# Designing a minibinder for a DUF3291 protein

The target is a DUF3291 domain-containing protein from Catenulispora, and the sequence used may be just one domain of it.

Target sequence: MDTPDALLGPFEGFHLAQVNIGRLVAPLGDPAIEDFTKNLSRVNDQGRDMPGFVWLLEGSDPEMGATDIAWPGDPEMFVNLTVWDSVGALRAFAFSGEHRTLLARRKEFFHKLPEAAATMWWVPAGTVPTVQEAHDRLAHFREHGPTPHAFFFQRLFAPEG

The starting binder is a helical minibinder of 89 residues.

Starting sequence: MSEKEKYKRQLAQLYIQQKKEGKELSEEVVEEFASLFKKILGKEFEGLVEFVFDNSNGELTAEDIENFIVLMVSTLFDKEELKKYEEEQ

Structure prediction before any mutation:
Amino acid sequence: MDTPDALLGPFEGFHLAQVNIGRLVAPLGDPAIEDFTKNLSRVNDQGRDMPGFVWLLEGSDPEMGATDIAWPGDPEMFVNLTVWDSVGALRAFAFSGEHRTLLARRKEFFHKLPEAAATMWWVPAGTVPTVQEAHDRLAHFREHGPTPHAFFFQRLFAPEG
Amino acid sequence: MSEKEKYKRQLAQLYIQQKKEGKELSEEVVEEFASLFKKILGKEFEGLVEFVFDNSNGELTAEDIENFIVLMVSTLFDKEELKKYEEEQ
Repeated sequence: MDTPDALLGPFEGFHLAQVNIGRLVAPLGDPAIEDFTKNLSRVNDQGRDMPGFVWLLEGSDPEMGATDIAWPGDPEMFVNLTVWDSVGALRAFAFSGEHRTLLARRKEFFHKLPEAAATMWWVPAGTVPTVQEAHDRLAHFREHGPTPHAFFFQRLFAPEG
Repeated sequence: MSEKEKYKRQLAQLYIQQKKEGKELSEEVVEEFASLFKKILGKEFEGLVEFVFDNSNGELTAEDIENFIVLMVSTLFDKEELKKYEEEQ
């Protein structure tokens, strides 16, 4: 019943990329999603301060995160794309503090999607993933479920190379 | 000790006991974990469970549920806390 620490990483030469997408229940600036919008910059700052943080996708206004960056084929889809030195680092951020609270409240801000909205994968250290790569990884995860190419918290994998 | 701290101790004791036994978790044990997680996290627990299940592709297996329990324990306790509880048993 115990996941080996070795699957959490870090793995020499690799970082962990993670994408999550969502369709806001209201336009940016609408009071209905104000708790999401007003906290976006602060939560991103908290992520940047975590041990093991590497990089996050930002649009032209860091206060608004990546809200002006288009998801392939759906310009209204919100995208969050981050890189961490390990699954352990990402997990510590995602399920703690204010991010945990917002994660648990996500249905107040985002529609439920008909398919998986998040996945993670290993990249060579120093790699900055693109939104197109994230799109392709999520498509793989949606089609195949968890594999070493794209997976999620309940089924972890080591890097393949 | 606060009520939340009491439930965290009970959760750690349950987790350590199940880890020592090494068996697949019964439905009863899974429900016991869920009850403790809910007492510790309140409404946030149900939201986190939905997050994991909504992101599932296909059916969740018993293994996926066990891995989720390990995930939640690992985020609620640091390694030193669990080590202390292990030494008490």

The site on the target includes a helical stretch carrying R91, F95, R100, L103, R106 and K107, a loop running from F152 to L156, and the N-terminus. The binder meets it mainly with helices 3 and 4.

Every structure and binding effect described here is predicted by computation, not measured. Each mutant is built from, and compared with, the best design so far, called the reference.

## 1. Q18S + F51Y

Does Q18S + F51Y affect predicted binding to the target?

It doesn't appear to, so the starting design remains the reference. The binder's position 18, in helix 1, only grazes the target's M1 as either glutamine or serine. In helix 3, Y51 lies against the same target residues as F51 did: F95, L103, R106 and F152. Binder T61 gains a hydrogen bond to target R155, with no evident benefit.

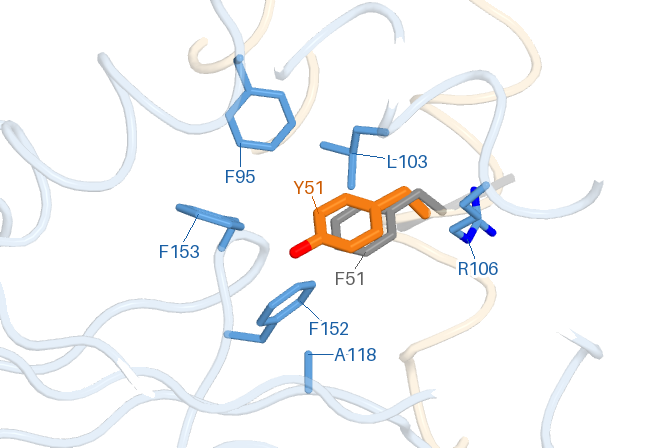
The F51Y change beside target F95, L103, R106, A118, F152 and F153, with the old side chain gray, the new one orange and target residues blue. In every panel, a dashed line is a polar contact in that particular model; some don't hold up in repeat predictions, and the text doesn't count them.

## 2. L41E + D54A

Does the L41E + D54A mutant retain, exceed or fall short of the reference's predicted binding?

It falls short and is set aside. E41, in binder helix 2, forms a salt bridge with target R100, which leucine hardly reached. However, alanine at 54 in helix 3 gives up the aspartate's salt bridges to target R106, K107 and K112, and binder E44, G47 and L48 also lose contacts. Removing an acid from beside this positive patch is a plausible cause, though neither change is tested alone.

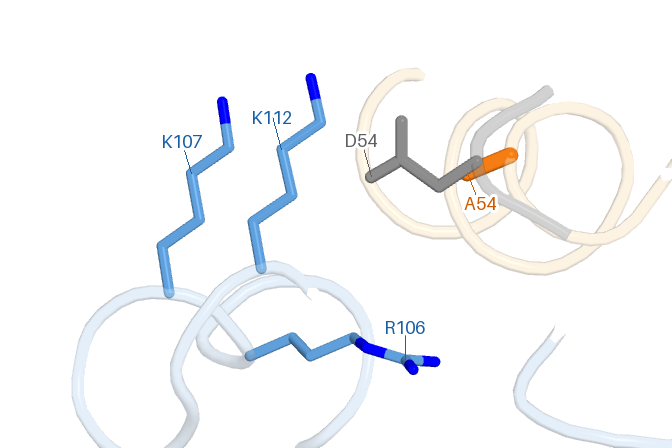
The D54A change with target R106, K107 and K112.

## 3. L48I

Is predicted binding lower or higher after L48I?

Higher, and this mutant becomes the reference. In binder helix 3, leucine touched target F95, R100, L103 and A104, while isoleucine keeps only F95 and R100. Binder G47 and E50 lose backbone hydrogen bonds to target R106, but binder F51 and V52 now reach target F153. Isoleucine branches closer to the backbone, which may let the helix settle toward that aromatic ring.

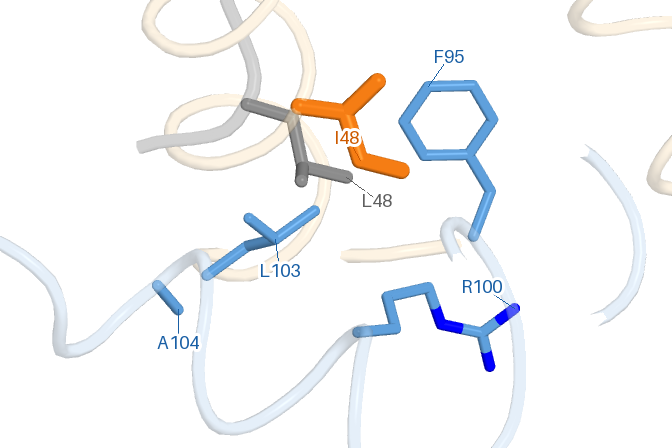
The L48I change with target F95, R100, L103 and A104.

## 4. L71K

Does L71K alter how well the binder is expected to bind?

It seems to: predicted binding weakens sharply, and the change is rejected. L71, in binder helix 4, rests against target R91, F95 and F153. With lysine, the complex cannot be modelled with confidence, so there are no new contacts to read. A positive charge probably fits poorly among aromatic rings and next to an arginine.

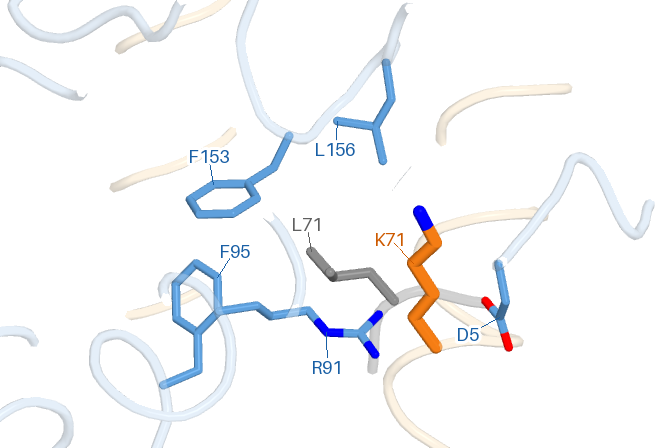
The L71K change with target D5, R91, F95, F153 and L156.

## 5. G47Y

Does the G47Y mutant match, exceed or fall short of the reference in computed binding?

It falls short, so glycine stays. G47, in binder helix 3, skims target L103, A104 and R106. Tyrosine packs against A104, and binder V70 picks up target T3. Against that, binder K19 loses its salt bridge to target D2, E44 its hydrogen bond to target T101, and I48 its contact with target R100. The large ring may nudge the helix out of position.

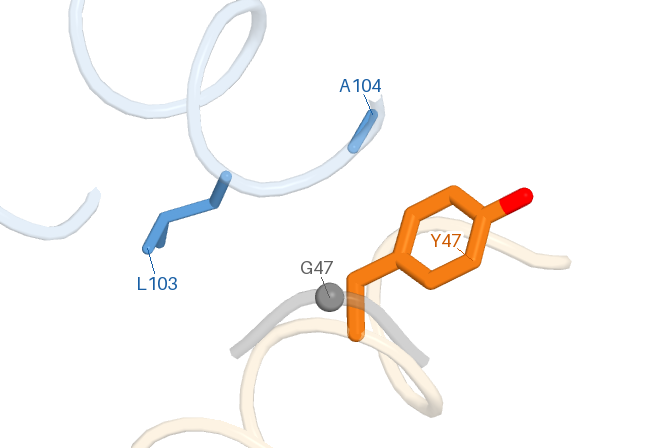
The G47Y change with target L103 and A104.

## 6. N67T

Is modelled binding lower or higher after N67T?

Higher, so N67T joins L48I in the reference. In binder helix 4, asparagine touched target P4 and hydrogen-bonded to the backbone of target Q154. Threonine gives up that bond and nestles against P4, Q154 and L156. Its methyl group may suit the nonpolar proline and leucine better than an amide does. The gain comes even though binder L71 loses touch with target F95.

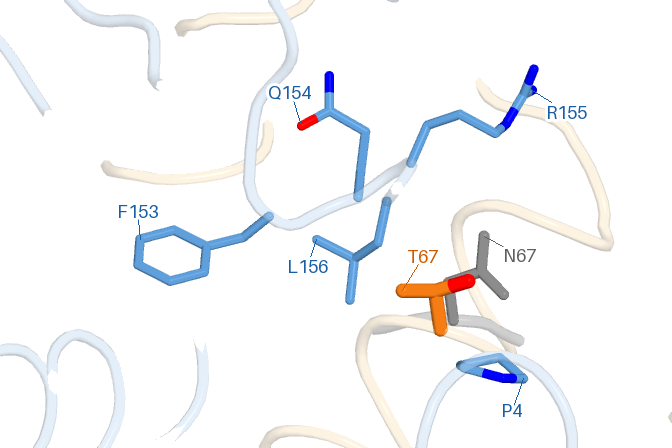
The N67T change with target P4, F153, Q154, R155 and L156.

## 7. Q18K + V52P

Does Q18K + V52P have an effect on predicted binding?

It seems to: binding is predicted to be much weaker, and neither change is kept. Binder position 18 still only brushes target M1. V52 sat against target F95, F153 and Q154, whereas proline makes no lasting contact. Binder I48 shifts from target F95 toward L103 and A104, and T67 loses target L156. Proline lacks the backbone NH that a helix needs, so distortion of helix 3 is the likelier cause, although the changes are not separated.

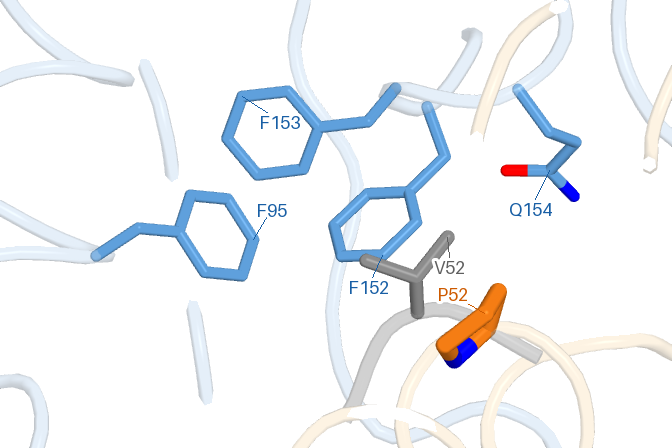
The V52P change with target F95, F152, F153 and Q154.

## 8. V70D

Is the V70D mutant predicted to retain, exceed or fall short of the reference's binding?

It falls short and is dropped. V70, in binder helix 4, covers target M1, P4 and D5, but aspartate keeps only P4. Binder L25 and T67 also lose packing, and S74 loses its backbone hydrogen bond to target R91. An acid is probably a poor partner for nonpolar side chains and may be repelled by D5.

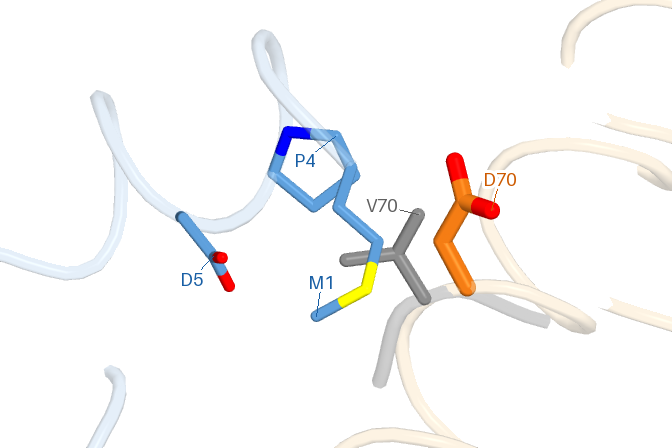
The V70D change with target M1, P4 and D5.

## 9. L25I

Is expected binding lower or higher after L25I?

Neither; it is essentially the same, and the reference keeps leucine. L25, in a binder loop, touches target M1, while isoleucine has no stable target contact. This contact at the very tip of the target chain apparently contributes little.

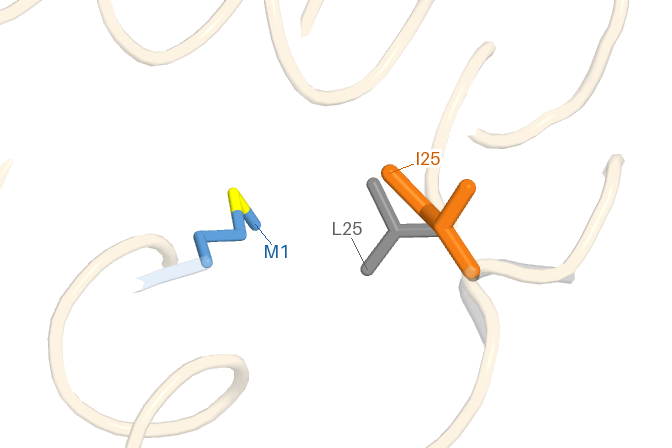
The L25I change with target M1.

## 10. I48V

Does I48V make a difference to computed binding?

It seems to: computed binding weakens, so isoleucine stays. Valine at binder position 48 touches the same target residues, F95 and R100, so the contacts alone do not explain the drop. Being one carbon smaller, it may fill the space less snugly.

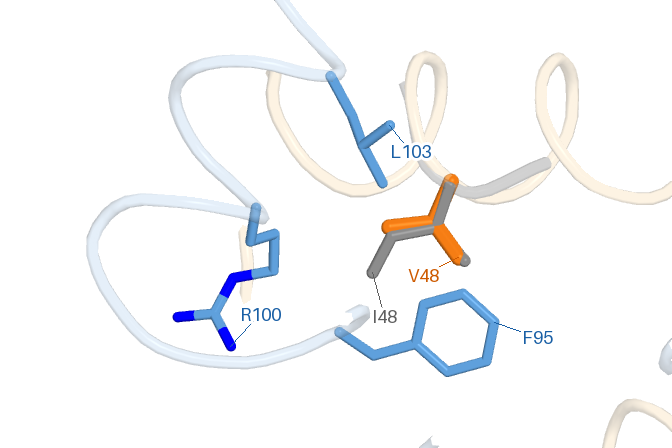
The I48V change with target F95, R100 and L103.

## 11. I48W

Does the I48W mutant keep, exceed or fall short of the reference's modelled binding?

It falls far short and is discarded. Tryptophan keeps target F95 but loses R100. Nearby, binder L41, E44 and V52 lose their packing against target R100, T101 and F95, respectively. The ring is probably too bulky. Together, the leucine, valine and tryptophan results suggest that this spot is sensitive to both size and shape.

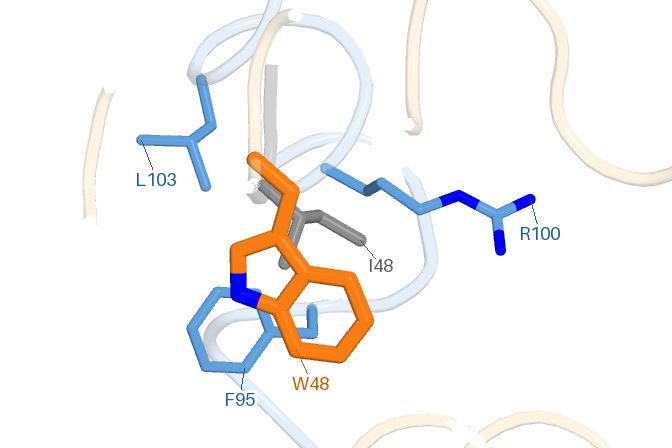
The I48W change with target F95, R100 and L103.

## 12. Q18M + F51Y

Is predicted binding lower or higher after Q18M + F51Y?

Higher, and both changes enter the reference. Binder Y51 keeps phenylalanine's contacts with target F95, L103, F152 and F153, and adds hydrogen bonds to the target's strand residues Q18 and N20. The binder's own M18 makes no sustained target contact, and binder Y15 and L25 let go of target M1.

The tyrosine hydroxyl is an attractive explanation, yet in mutant 1, F51Y made no such bonds and that pair brought no gain. L48I and N67T may since have repositioned the ring, but a contribution from Q18M cannot be excluded.

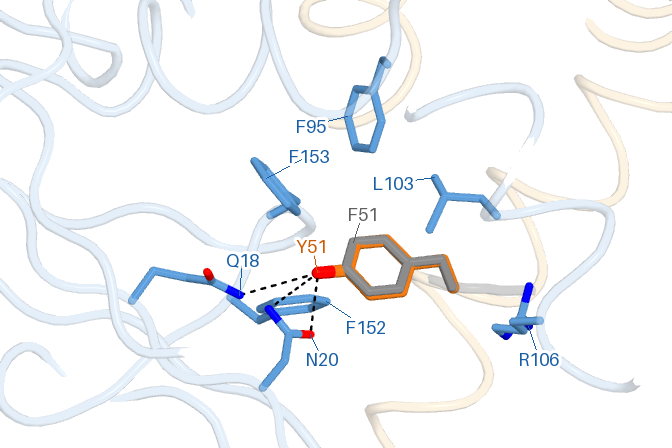
The F51Y change with target Q18, N20, F95, L103, R106, F152 and F153.

## 13. L71V

Does L71V affect the binder's expected affinity?

It doesn't appear to, and leucine is retained. Valine at binder position 71 stays against target R91 and trades F153 for F95. Binder Y51 loses target F153, and V52 loses target Q154. Set beside the lysine result, this suggests that nonpolar character matters more here than exact size.

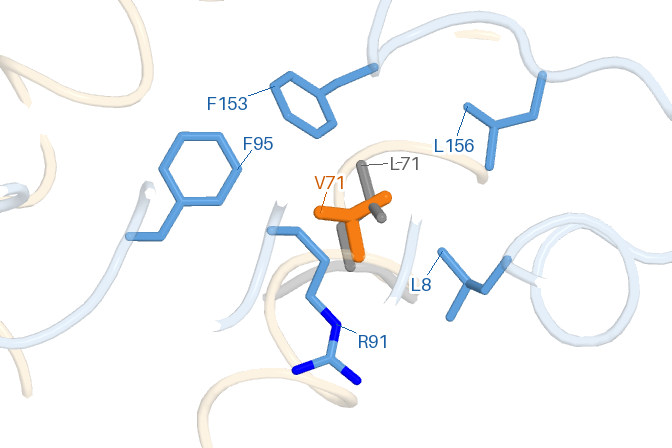
The L71V change with target L8, R91, F95, F153 and L156.

## 14. E66H

Does the E66H mutant retain, exceed or fall short of the reference's computed binding?

It retains it, so the reference stands. E66, in binder helix 4, has no persistent target contact in the reference, while histidine leans on target P4. The added contact may be too peripheral to matter.

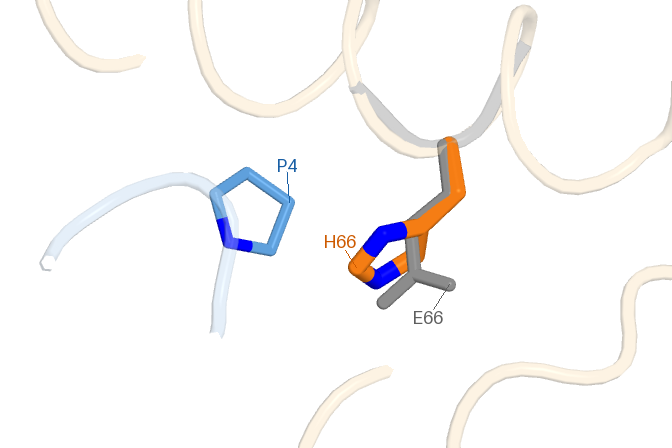
The E66H change with target P4.

## 15. S74H + K79P

Is modelled binding lower or higher after S74H + K79P?

Neither; it is about the same, and the pair is not adopted. In binder helix 4, H74 keeps the backbone hydrogen bond to target R91 and swaps serine's side-chain bond for packing against target L8 and R91. Binder T75 gains a hydrogen bond to R91, so the exchanges may balance. Position 79, in binder helix 5, has no steady contact as either lysine or proline.

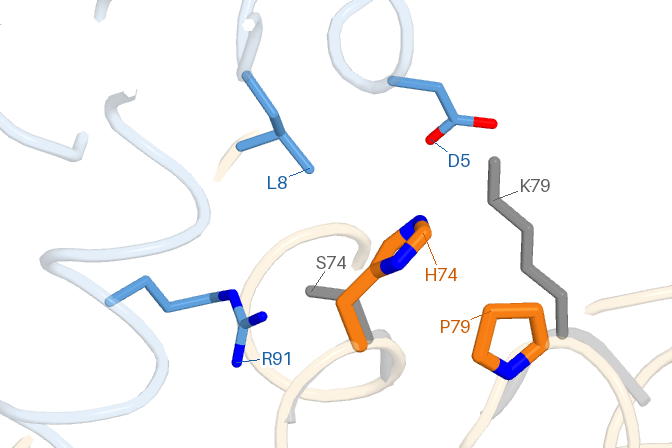
The S74H + K79P changes with target D5, L8 and R91.

## What the target wants from a binder

The best design is mutant 12, which carries Q18M + L48I + F51Y + N67T. It is predicted to bind far better than the starting design, and its interface is modelled with confidence.

Final sequence: MSEKEKYKRQLAQLYIQMKKEGKELSEEVVEEFASLFKKILGKEFEGIVEYVFDNSNGELTAEDIETFIVLMVSTLFDKEELKKYEEEQ

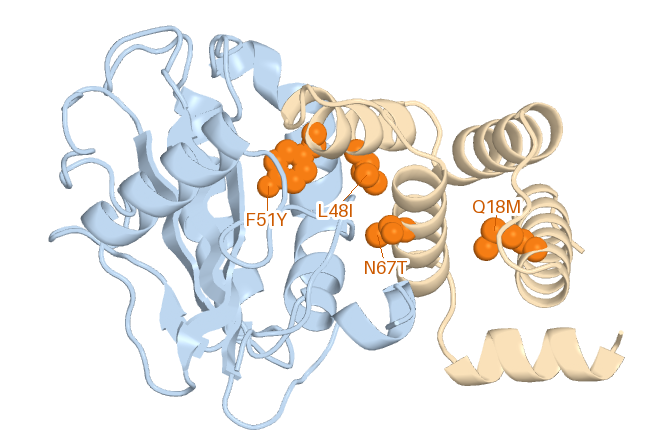
The final complex, with the target pale blue, the binder pale orange and side chains that differ from the start as orange spheres.

The predictions favor a nonpolar core, formed by binder positions 48, 51, 52 and 71, over the target's aromatic patch of F95, F152 and F153. Isoleucine does best of the residues tried at 48, and either leucine or valine serves at 71. Position 51 carries an aromatic ring, with tyrosine favored in the company of M18, I48 and T67. Beside the core, the predictions favor compact, uncharged side chains: threonine at 67 and valine at 70, both against target P4.

Polar contacts surround this core in the final model. Binder E44, E50 and D64 pair with target R100, R106/K107 and R155, respectively, and binder N55 hydrogen-bonds to the backbone of target A117 and A118, though none of these binder positions is tested directly.

The predictions disfavor lysine at binder position 71, aspartate at 70 and bulky rings at 47 or 48. Proline at 52 and loss of the acid at 54 also look risky, although each appears only alongside another change. The changes tried at 25, 66, 74 and 79 make little predicted difference.